# Minibinder design review: a Streptomyces nuclear transport factor 2 family protein

The target is a nuclear transport factor 2 family protein from Streptomyces.

Target sequence: MSGSNAQLIKDHFAAKARFDRATILNQLTSDAKWWVPISGAQRGIATRPIEGGDTIADILTSTLSTQLYAKERTWTIEYVVADDTVGAAQVKLSTALAESGTPYENTYAYIFRFVDGKIAEIWEHLDTAYAFVLFDSAKTN

Starting binder: SVLEEAIKILKKYVDAKTEKEMEKAKKELKKLLKDNNFKKMTIRMVMFALDIFQVIRNNNKGDPEKIKQAAKDAIDAAKKIIKYEQ

The two are predicted to dock like this:
Amino acid sequence: MSGSNAQLIKDHFAAKARFDRATILNQLTSDAKWWVPISGAQRGIATRPIEGGDTIADILTSTLSTQLYAKERTWTIEYVVADDTVGAAQVKLSTALAESGTPYENTYAYIFRFVDGKIAEIWEHLDTAYAFVLFDSAKTN
Amino acid sequence: SVLEEAIKILKKYVDAKTEKEMEKAKKELKKLLKDNNFKKMTIRMVMFALDIFQVIRNNNKGDPEKIKQAAKDAIDAAKKIIKYEQ
């Protein structure tokens, strides 16, 4: 049911916000794929999709996810639409950079593909120019 | 060169037999990049690429071909990240 996939998207962001691995894992197909923005690939981040529901759930809920961003995070869902096979969401992430504490607020667009009420593909888009400028302002010395 | 030294450490990391060996190689790489004044963001992106490999290896212990591909992907990602700043 397309309405239940829209609810699945909402539940997914809620589970990410609370670092709920078991819920995220149950939301994903075992062979799920996560595509990061192309600008990330140009800088060497995720040159291939991240594959595997277990791997995606681990990355989203482990200390890996707090290397870039603070643990305190708010996902604000602005728009969500879905049918039985495809969904889209515009969401805002409000947090801080992990090391500097610099406020970070970015708008993301996600495209989801569904198989039998589970997320099979996640295509992530965001303002990478904003993100890289903000991260690049932090120096090691 | 810093890249040549980094590649040696990256190979030790992906070939490590224990988590202790992996963590030692990670620390060596982090120190190399810090000593050569790489930006904190760059160092974090390299560490992130290595941590992705560790997750993939842990979740695919019965699939040596997938682990081999993940090792290649991790080395390639780290090389691109380091080259981008140089």
């Amino acid at each position: 049911m397309s309405g239940s996939n829209a609810q699945l998207i909402k539940d997914h962001f809620a589970a990410k916000a609370r670092f709920d691995r078991a819920t995220i894992l149950n939301q994903l197909t075992s062979d799920a794929k996560w595509w990061v923005p192309i600008s990330g690939a140009q800088r060497g981040i995720a040159t291939r999709p991240i594959e595997g529901g277990d791997t995606i759930a681990d990355i989203l809920t482990s200390t890996l996810s707090t290397q870039l961003y603070a643990k305190e995070r708010t996902w604000t869902i602005e728009y969500v639409v879905a049918d039985d096979t495809v969904g889209a969401a515009q969401v805002k992430l409000s947090t801080a950079l992990a090391e500097s504490g610099t406020p970070y607020e970015n708008t993301y667009a996600y495209i989801f593909r569904f198989v039998d009420g589970k997320i099979a593909e996640i295509w992530e888009h965001l303002d990478t120019a904003y993100a890289f400028v903000l991260f690049d302002s932090a120096k090691t010395n | 060169s810093v890249l040549e030294e980094a590649i040696k450490i990256l190979k030790k990391y992906v070939d490590a037999k224990t988590e202790k060996e992996m963590e030692k190689a990670k620390k060596e790489l982090k120190k190399l990049l810090k000593d050569n004044n790489f930006k904190k963001m760059t160092i974090r992106m390299v560490m992130f690429a290595l941590d992705i490999f560790q997750v993939i290896r842990n979740n695919n212990k019965g699939d040596p071909e997938k682990i081999k591909q993940a090792a290649k992907d991790a080395i390639d990602a780290a090389k691109k990240i380091i080259k981008y700043e140089q």

All structures here are modeled, so every binding effect is a prediction rather than a measurement.

## Step 1: D73L

Binder Asp73, in helix 4, forms a salt bridge with target Arg48. Against the starting template, D73L is predicted to bind worse. No reliable pose emerges, plausibly because leucine cannot pair with arginine's charge.

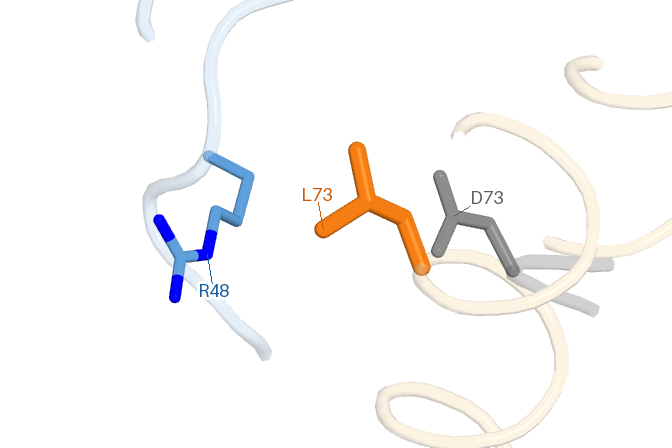
D73L near target Arg48, with the old side chain gray, the new one orange and target residues blue. Dashes in these pictures mark polar contacts in a single prediction; the text counts only contacts that most of the models share.

## Step 2: K39S + M45R + F48L + Y84R

Binder Met45 and Phe48, in helix 3, touch target Ile45 and Leu64; Tyr84 meets target Arg43, and loop residue Lys39 grazes target Asp136 and Thr140. The set is expected to lower affinity sharply. The model cannot place the binder, and reduced hydrophobic packing is one possible cause.

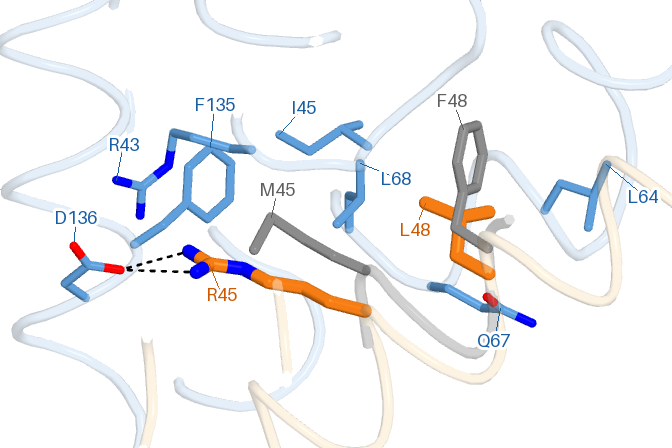
F48L and M45R near target Ile45, Leu64 and Leu68.

## Step 3: R44M + D51N + N59D

Binder Arg44 engages target Glu99 and the Gln67 backbone, Asp51 hydrogen-bonds to target Gln67, and Asn59 to target Thr55 and Asp58. What these substitutions do to predicted binding is weaken it. Asn51 keeps its predecessor's contacts, but Met44 trades polar bonds for target Phe135, and Asp59 probably repels target Asp58.

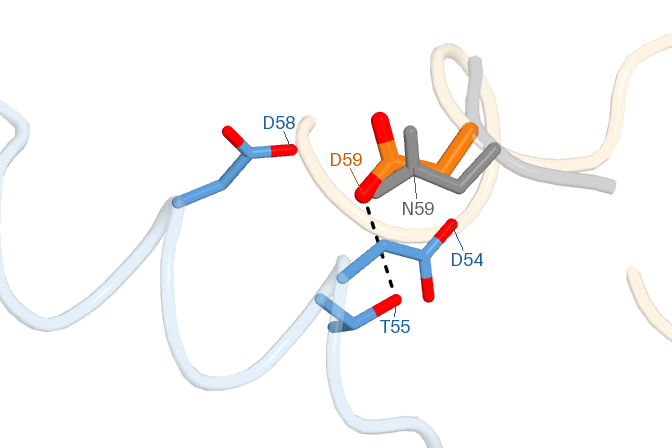
N59D near target Asp54, Thr55 and Asp58.

## Step 4: K40V + M47I + D73P

Binder Lys40 and Asp73 pair with target Glu99 and Arg48, while Met47 skims target Gln67. The prediction flags a large affinity loss. No dependable pose remains; both salt bridges are forfeited, and proline may distort helix 4.

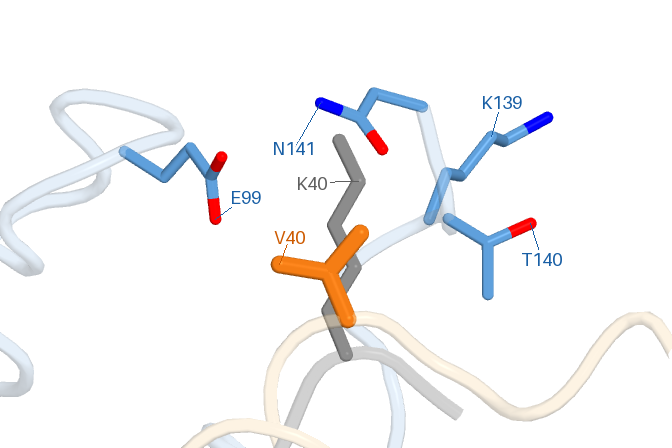
K40V near target Glu99, Thr140 and Asn141.

## Step 5: M45F + F48Y + Y84H

Binder Met45, Phe48 and Tyr84 rest against target Ile45, Leu64 and Arg43, respectively. This variant is predicted to bind better and becomes the template.

Phe45 adds target Leu68 and Phe135, Tyr48 adds target Ile45, Gln67 and Leu68, and His84 hydrogen-bonds to target Arg43. Fuller coverage of the hydrophobic patch may outweigh the loss of binder Asp73's salt bridge, though no substitution is tested alone.

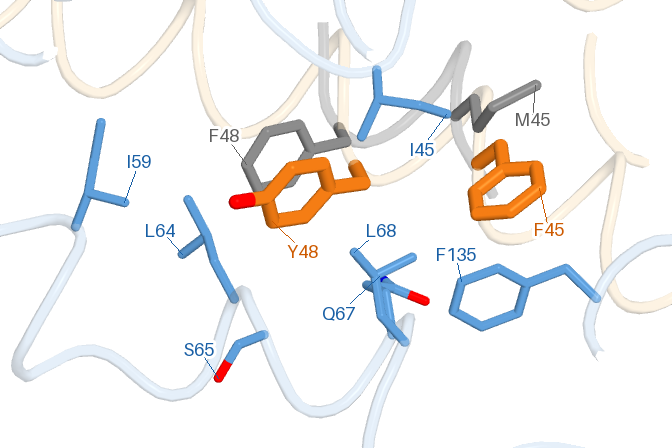
F48Y and M45F near target Ile45, Leu64, Leu68 and Phe135.

## Step 6: K40M + N59M + H84S

Binder Lys40 pairs with target Glu99, Asn59 bonds to target Thr55 and Asp58, and His84 to target Arg43. Affinity is expected to fall steeply. The pose is unresolved, perhaps because polar contacts are stripped from both ends of the interface.

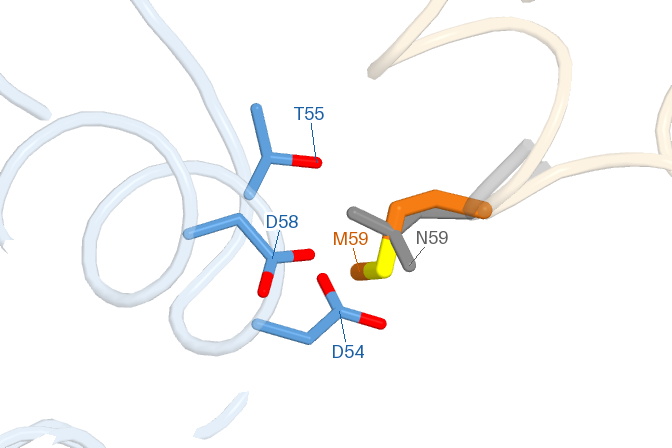
N59M overlaid on the template's pose, near target Thr55 and Asp58.

## Step 7: F45R + D51S + Q69E + K72E

Binder Phe45 covers target Ile45, Leu68 and Phe135, and Asp51 contacts target Leu64 and Gln67. Gln69 and Lys72, in helix 4, have no steady partner. The combination strengthens predicted binding and is carried forward.

Arg45 still lies against target Leu68 and Phe135, while adding a salt bridge to target Asp136 and a hydrogen bond to the Gln42 backbone. Ser51 preserves the old contacts. Glu69 meets target Arg48 and Glu72 brushes it, so better charge matching may contribute. Arg45 also appears in step 2, suggesting that its neighbors matter.

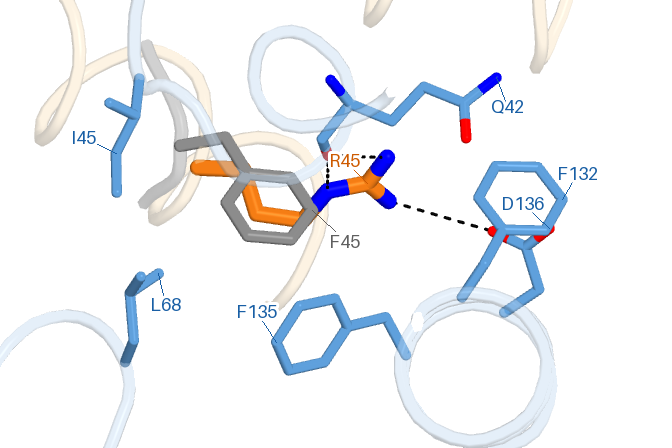
F45R near target Gln42, Leu68, Phe135 and Asp136.

## Step 8: I52D + E69R + A77Y

Binder Ile52, Glu69 and Ala77 touch target Ile59, Arg48 and Ala41, respectively. The model flags a major affinity loss and finds no convincing pose. Burying an acid, opposing two arginines and crowding a tight site are all plausible causes.

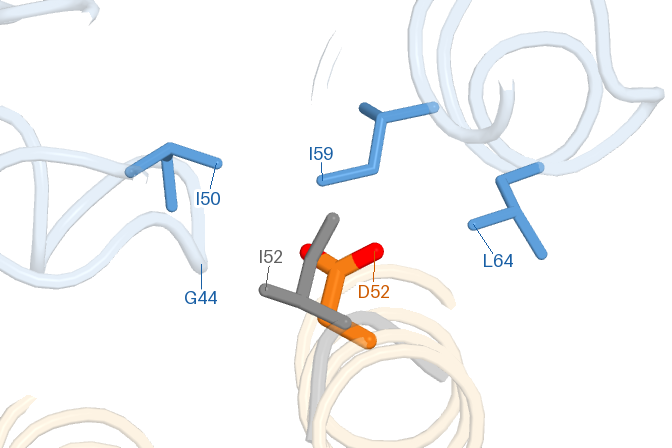
I52D overlaid on the template's pose, near target Ile50, Ile59 and Leu64.

## Step 9: I56F

Binder Ile56, in helix 3, only grazes target Ile50 and Thr55. Relative to the template, I56F is predicted to bind far worse. Phe56 settles against target Thr55, but binder Met41, Tyr48 and Ala77 lose target Leu68, Gly44 and Ala41. The ring may lever the helices out of position.

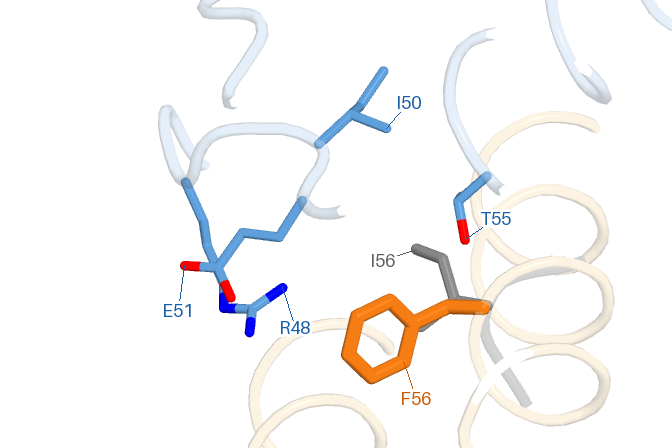
I56F near target Ile50, Glu51 and Thr55.

## Step 10: R44F + N59W + E72I

Binder Arg44 bonds to target Gln67 and Glu99, Asn59 to target Thr55 and Asp58, and Glu72 skims target Arg48. These substitutions are expected to cut affinity heavily. No trustworthy pose results, and bulky rings probably suit these polar sites poorly.

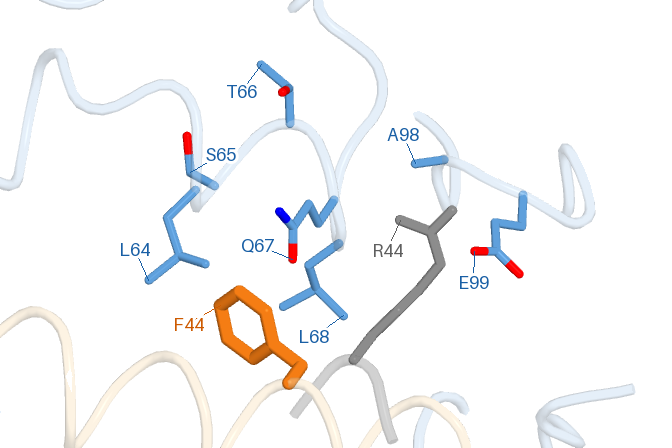
R44F near target Gln67, Ala98 and Glu99.

## Step 11: Y48E + K66F + E72R + H84K

Binder Tyr48 spans target Gly44, Ile45, Leu64, Ser65 and Leu68. Lys66 pairs with target Glu51, Glu72 brushes target Arg48, and His84 now bonds to target Asp136. The effect on predicted binding is to weaken it greatly. The pose is uncertain, with an acid in the hydrophobic center one likely liability.

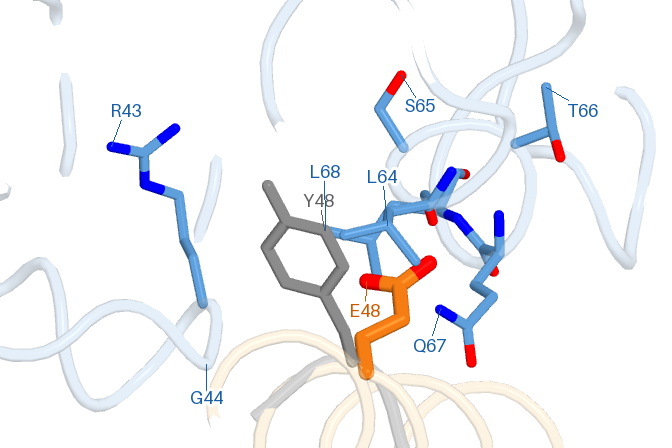
Y48E overlaid on the template's pose, near target Gly44, Leu64 and Leu68.

## Step 12: A77E

Binder Ala77, in helix 4, sits against target Ala41. A77E is flagged for a large predicted affinity loss. The binder no longer docks convincingly, suggesting that this close approach to the target leaves no room for a long, charged side chain.

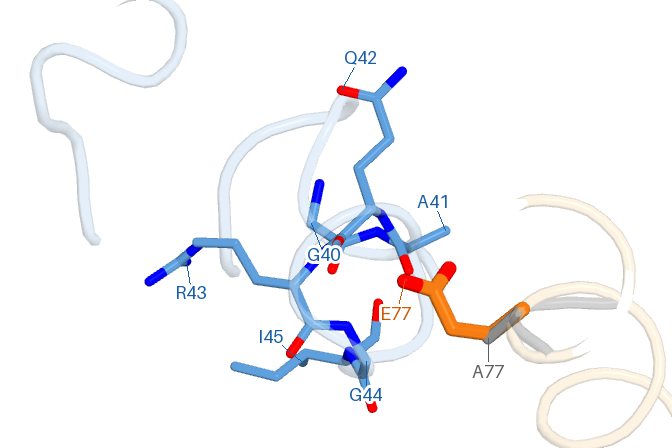
A77E overlaid on the template's pose, near target Ala41 and Gly44.

## Step 13: S51D + V55A + E69Q + H84R

Binder Ser51 contacts target Leu64 and Gln67, Val55 target Asp58 and Ile59, Glu69 target Arg48, and His84 target Asp136. The variant is predicted to bind far worse, with no clear pose. Earlier templates accommodate Asp51 and Gln69, so suspicion falls more on Ala55's reduced packing or on Arg84.

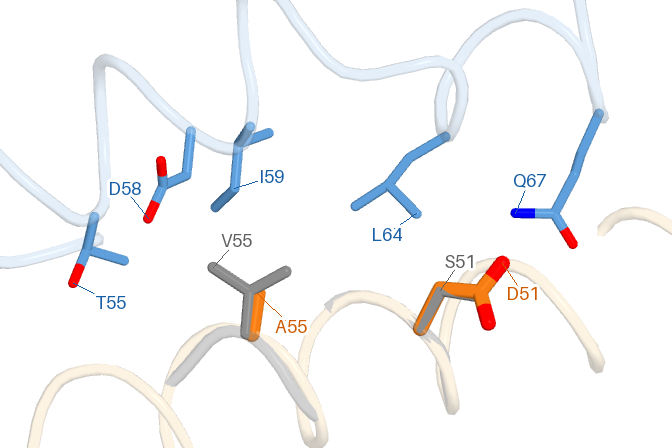
V55A and S51D overlaid on the template's pose, near target Asp58, Ile59, Leu64 and Gln67.

## Step 14: K66V + E72L + D73H + A77P

In helix 4, binder Lys66 and Asp73 pair with target Glu51 and Arg48, Glu72 grazes that arginine, and Ala77 touches target Ala41. Affinity is expected to drop markedly. Val66 and Leu72 find no partner, His73 skims target Thr47, and Pro77 meets target Gly44. Lost salt bridges and a strained helix could both contribute.

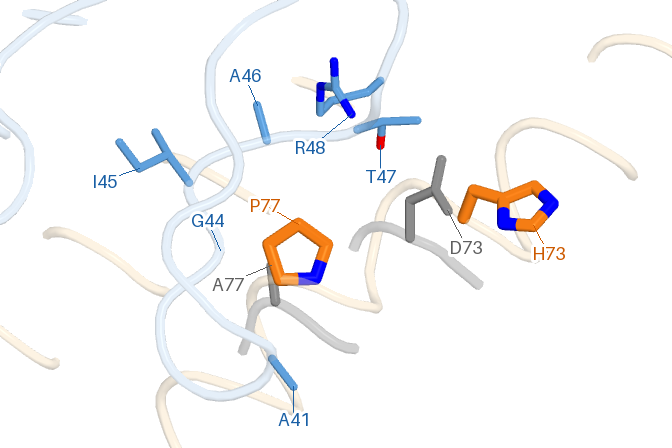
D73H and A77P near target Ala41, Gly44, Thr47 and Arg48.

## Step 15: A49Q

Binder Ala49, in helix 3, rests against target Gly44. A49Q strengthens predicted binding and enters the template.

Gln49 hydrogen-bonds to the backbone of target Gly44, which alanine's methyl cannot do, and this probably drives the gain. Binder Arg45 switches its backbone partner from target Gln42 to Arg43, despite the like charge. Binder Arg44 gains target Ala98, while Tyr48 releases target Gly44 and Ile45.

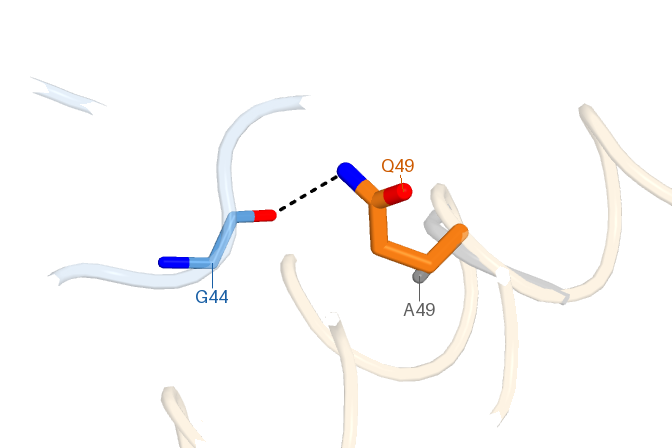
A49Q near target Gly44.

## Step 16: K39R + R45E + I56Y + K66E

Binder Lys39 touches target Asp136 and Thr140, and Arg45 target Arg43, Leu68, Phe132 and Phe135. Ile56 skims target Ile50 and Thr55, while Lys66 pairs with target Glu51. The prediction flags a steep affinity loss.

The pose shifts, with Tyr56 against target Glu51 and Glu66 unpartnered. Arg39 and Glu45 form salt bridges with target Asp136 and Arg43, but these apparently cannot offset lost hydrophobic packing and another ring at position 56.

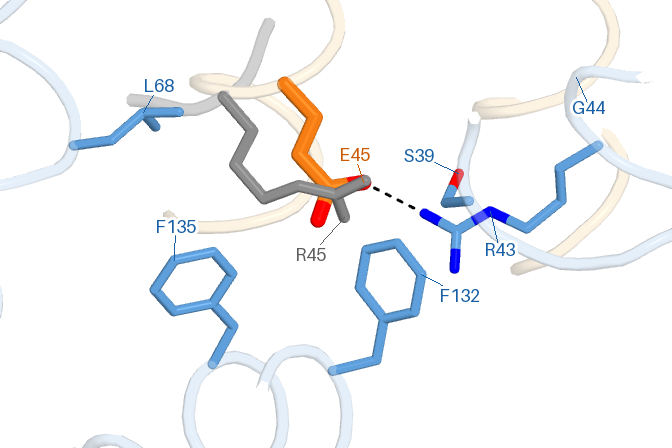
R45E near target Arg43, Leu68, Phe132 and Phe135.

## Step 17: K39V + K40R + I52Y + N59Q

Binder Lys39 contacts target Asp136 and Thr140, Lys40 target Asn141, Ile52 target Ile59, and Asn59 target Asp54, Thr55 and Asp58. Predicted binding is far worse than the template's. Without a credible pose the cause stays open, though Tyr52 and Gln59 may be too long.

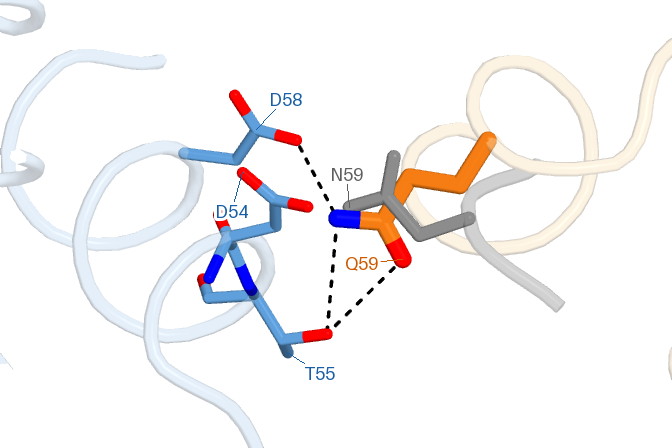
N59Q near target Asp54, Thr55 and Asp58.

## Step 18: K39G + M47F + N59D

Binder Lys39 lies against target Asp136 and Thr140, Met47 brushes target Gln67, and Asn59 bonds to target Thr55 and Asp58. The set is expected to lower affinity. Gly39 and Phe47 make only glancing contact. As in step 3, Asp59 keeps the Thr55 bond but probably repels target Asp58, which binder Val55 also stops touching.

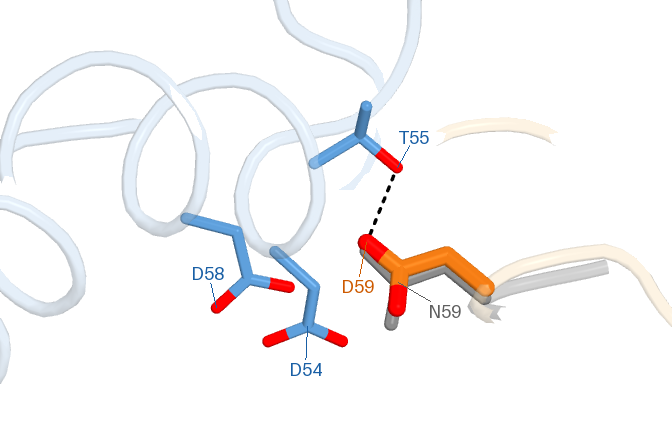
N59D beside target Asp54, Thr55 and Asp58.

## Step 19: Y48L + Q49A + N59H + H84A

Binder Tyr48 contacts target Leu64, Ser65, Gln67 and Leu68. Gln49 bonds to target Gly44, Asn59 to target Thr55 and Asp58, and His84 to target Arg43. Together the substitutions greatly weaken predicted binding.

Leu48 retains much of the packing and His59 still bonds to target Asp58, but both alanines lose contact and binder Ser51 releases target Gln67. The depleted hydrogen-bond network is a likely cause.

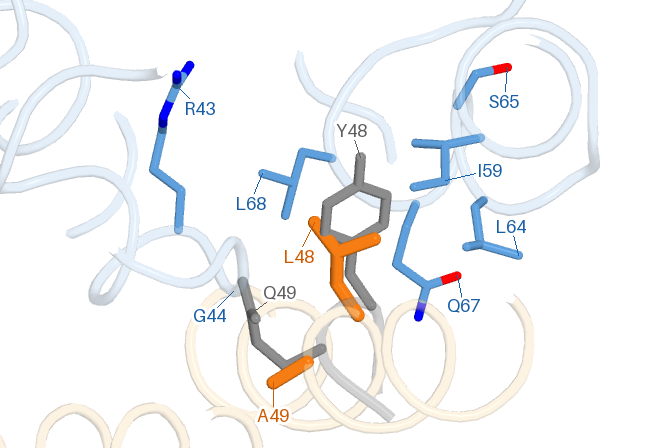
Y48L and Q49A near target Gly44, Leu64, Gln67 and Leu68.

## What this target wants

The best design is the step 15 template, carrying M45R + F48Y + A49Q + D51S + Q69E + K72E + Y84H. Its interface is modeled with confidence, and it is predicted to bind far better than the start.

Final binder: SVLEEAIKILKKYVDAKTEKEMEKAKKELKKLLKDNNFKKMTIRRVMYQLSIFQVIRNNNKGDPEKIKEAAEDAIDAAKKIIKHEQ

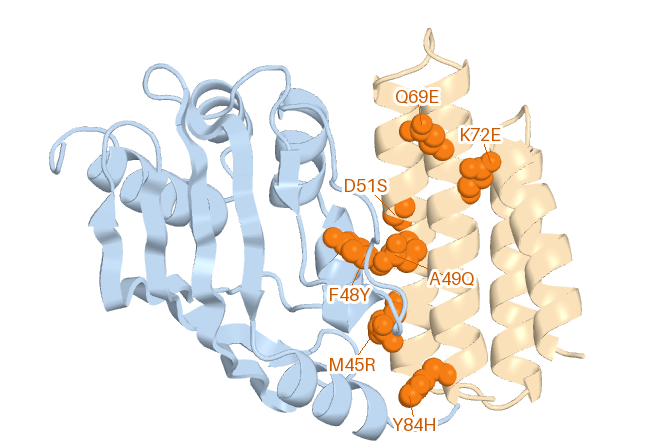
The final complex, with the target pale blue, the binder pale orange and side chains changed from the start as orange spheres.

The predictions favor a helix 3 that covers target Ile59, Leu64, Leu68 and Phe135 with binder Met41, Tyr48, Ile52, Val55 and the long stem of Arg45. Around this core they favor polar partners: binder Arg44 and Ser51 for target Gln67, Gln49 for the target Gly44 backbone, and neutral Asn59 for target Thr55 and Asp58. On helix 4 they favor Lys66 opposite target Glu51, Asp73 and nearby acids opposite target Arg48, a small Ala77, and His84 beside target Arg43.

They disfavor acids at binder positions 45, 48, 52, 59 and 77, aromatic rings at 56, and proline in helix 4. Only the effects of D73L, I56F, A77E and A49Q are isolated; the other preferences are inferred from modeled contacts and combined substitutions.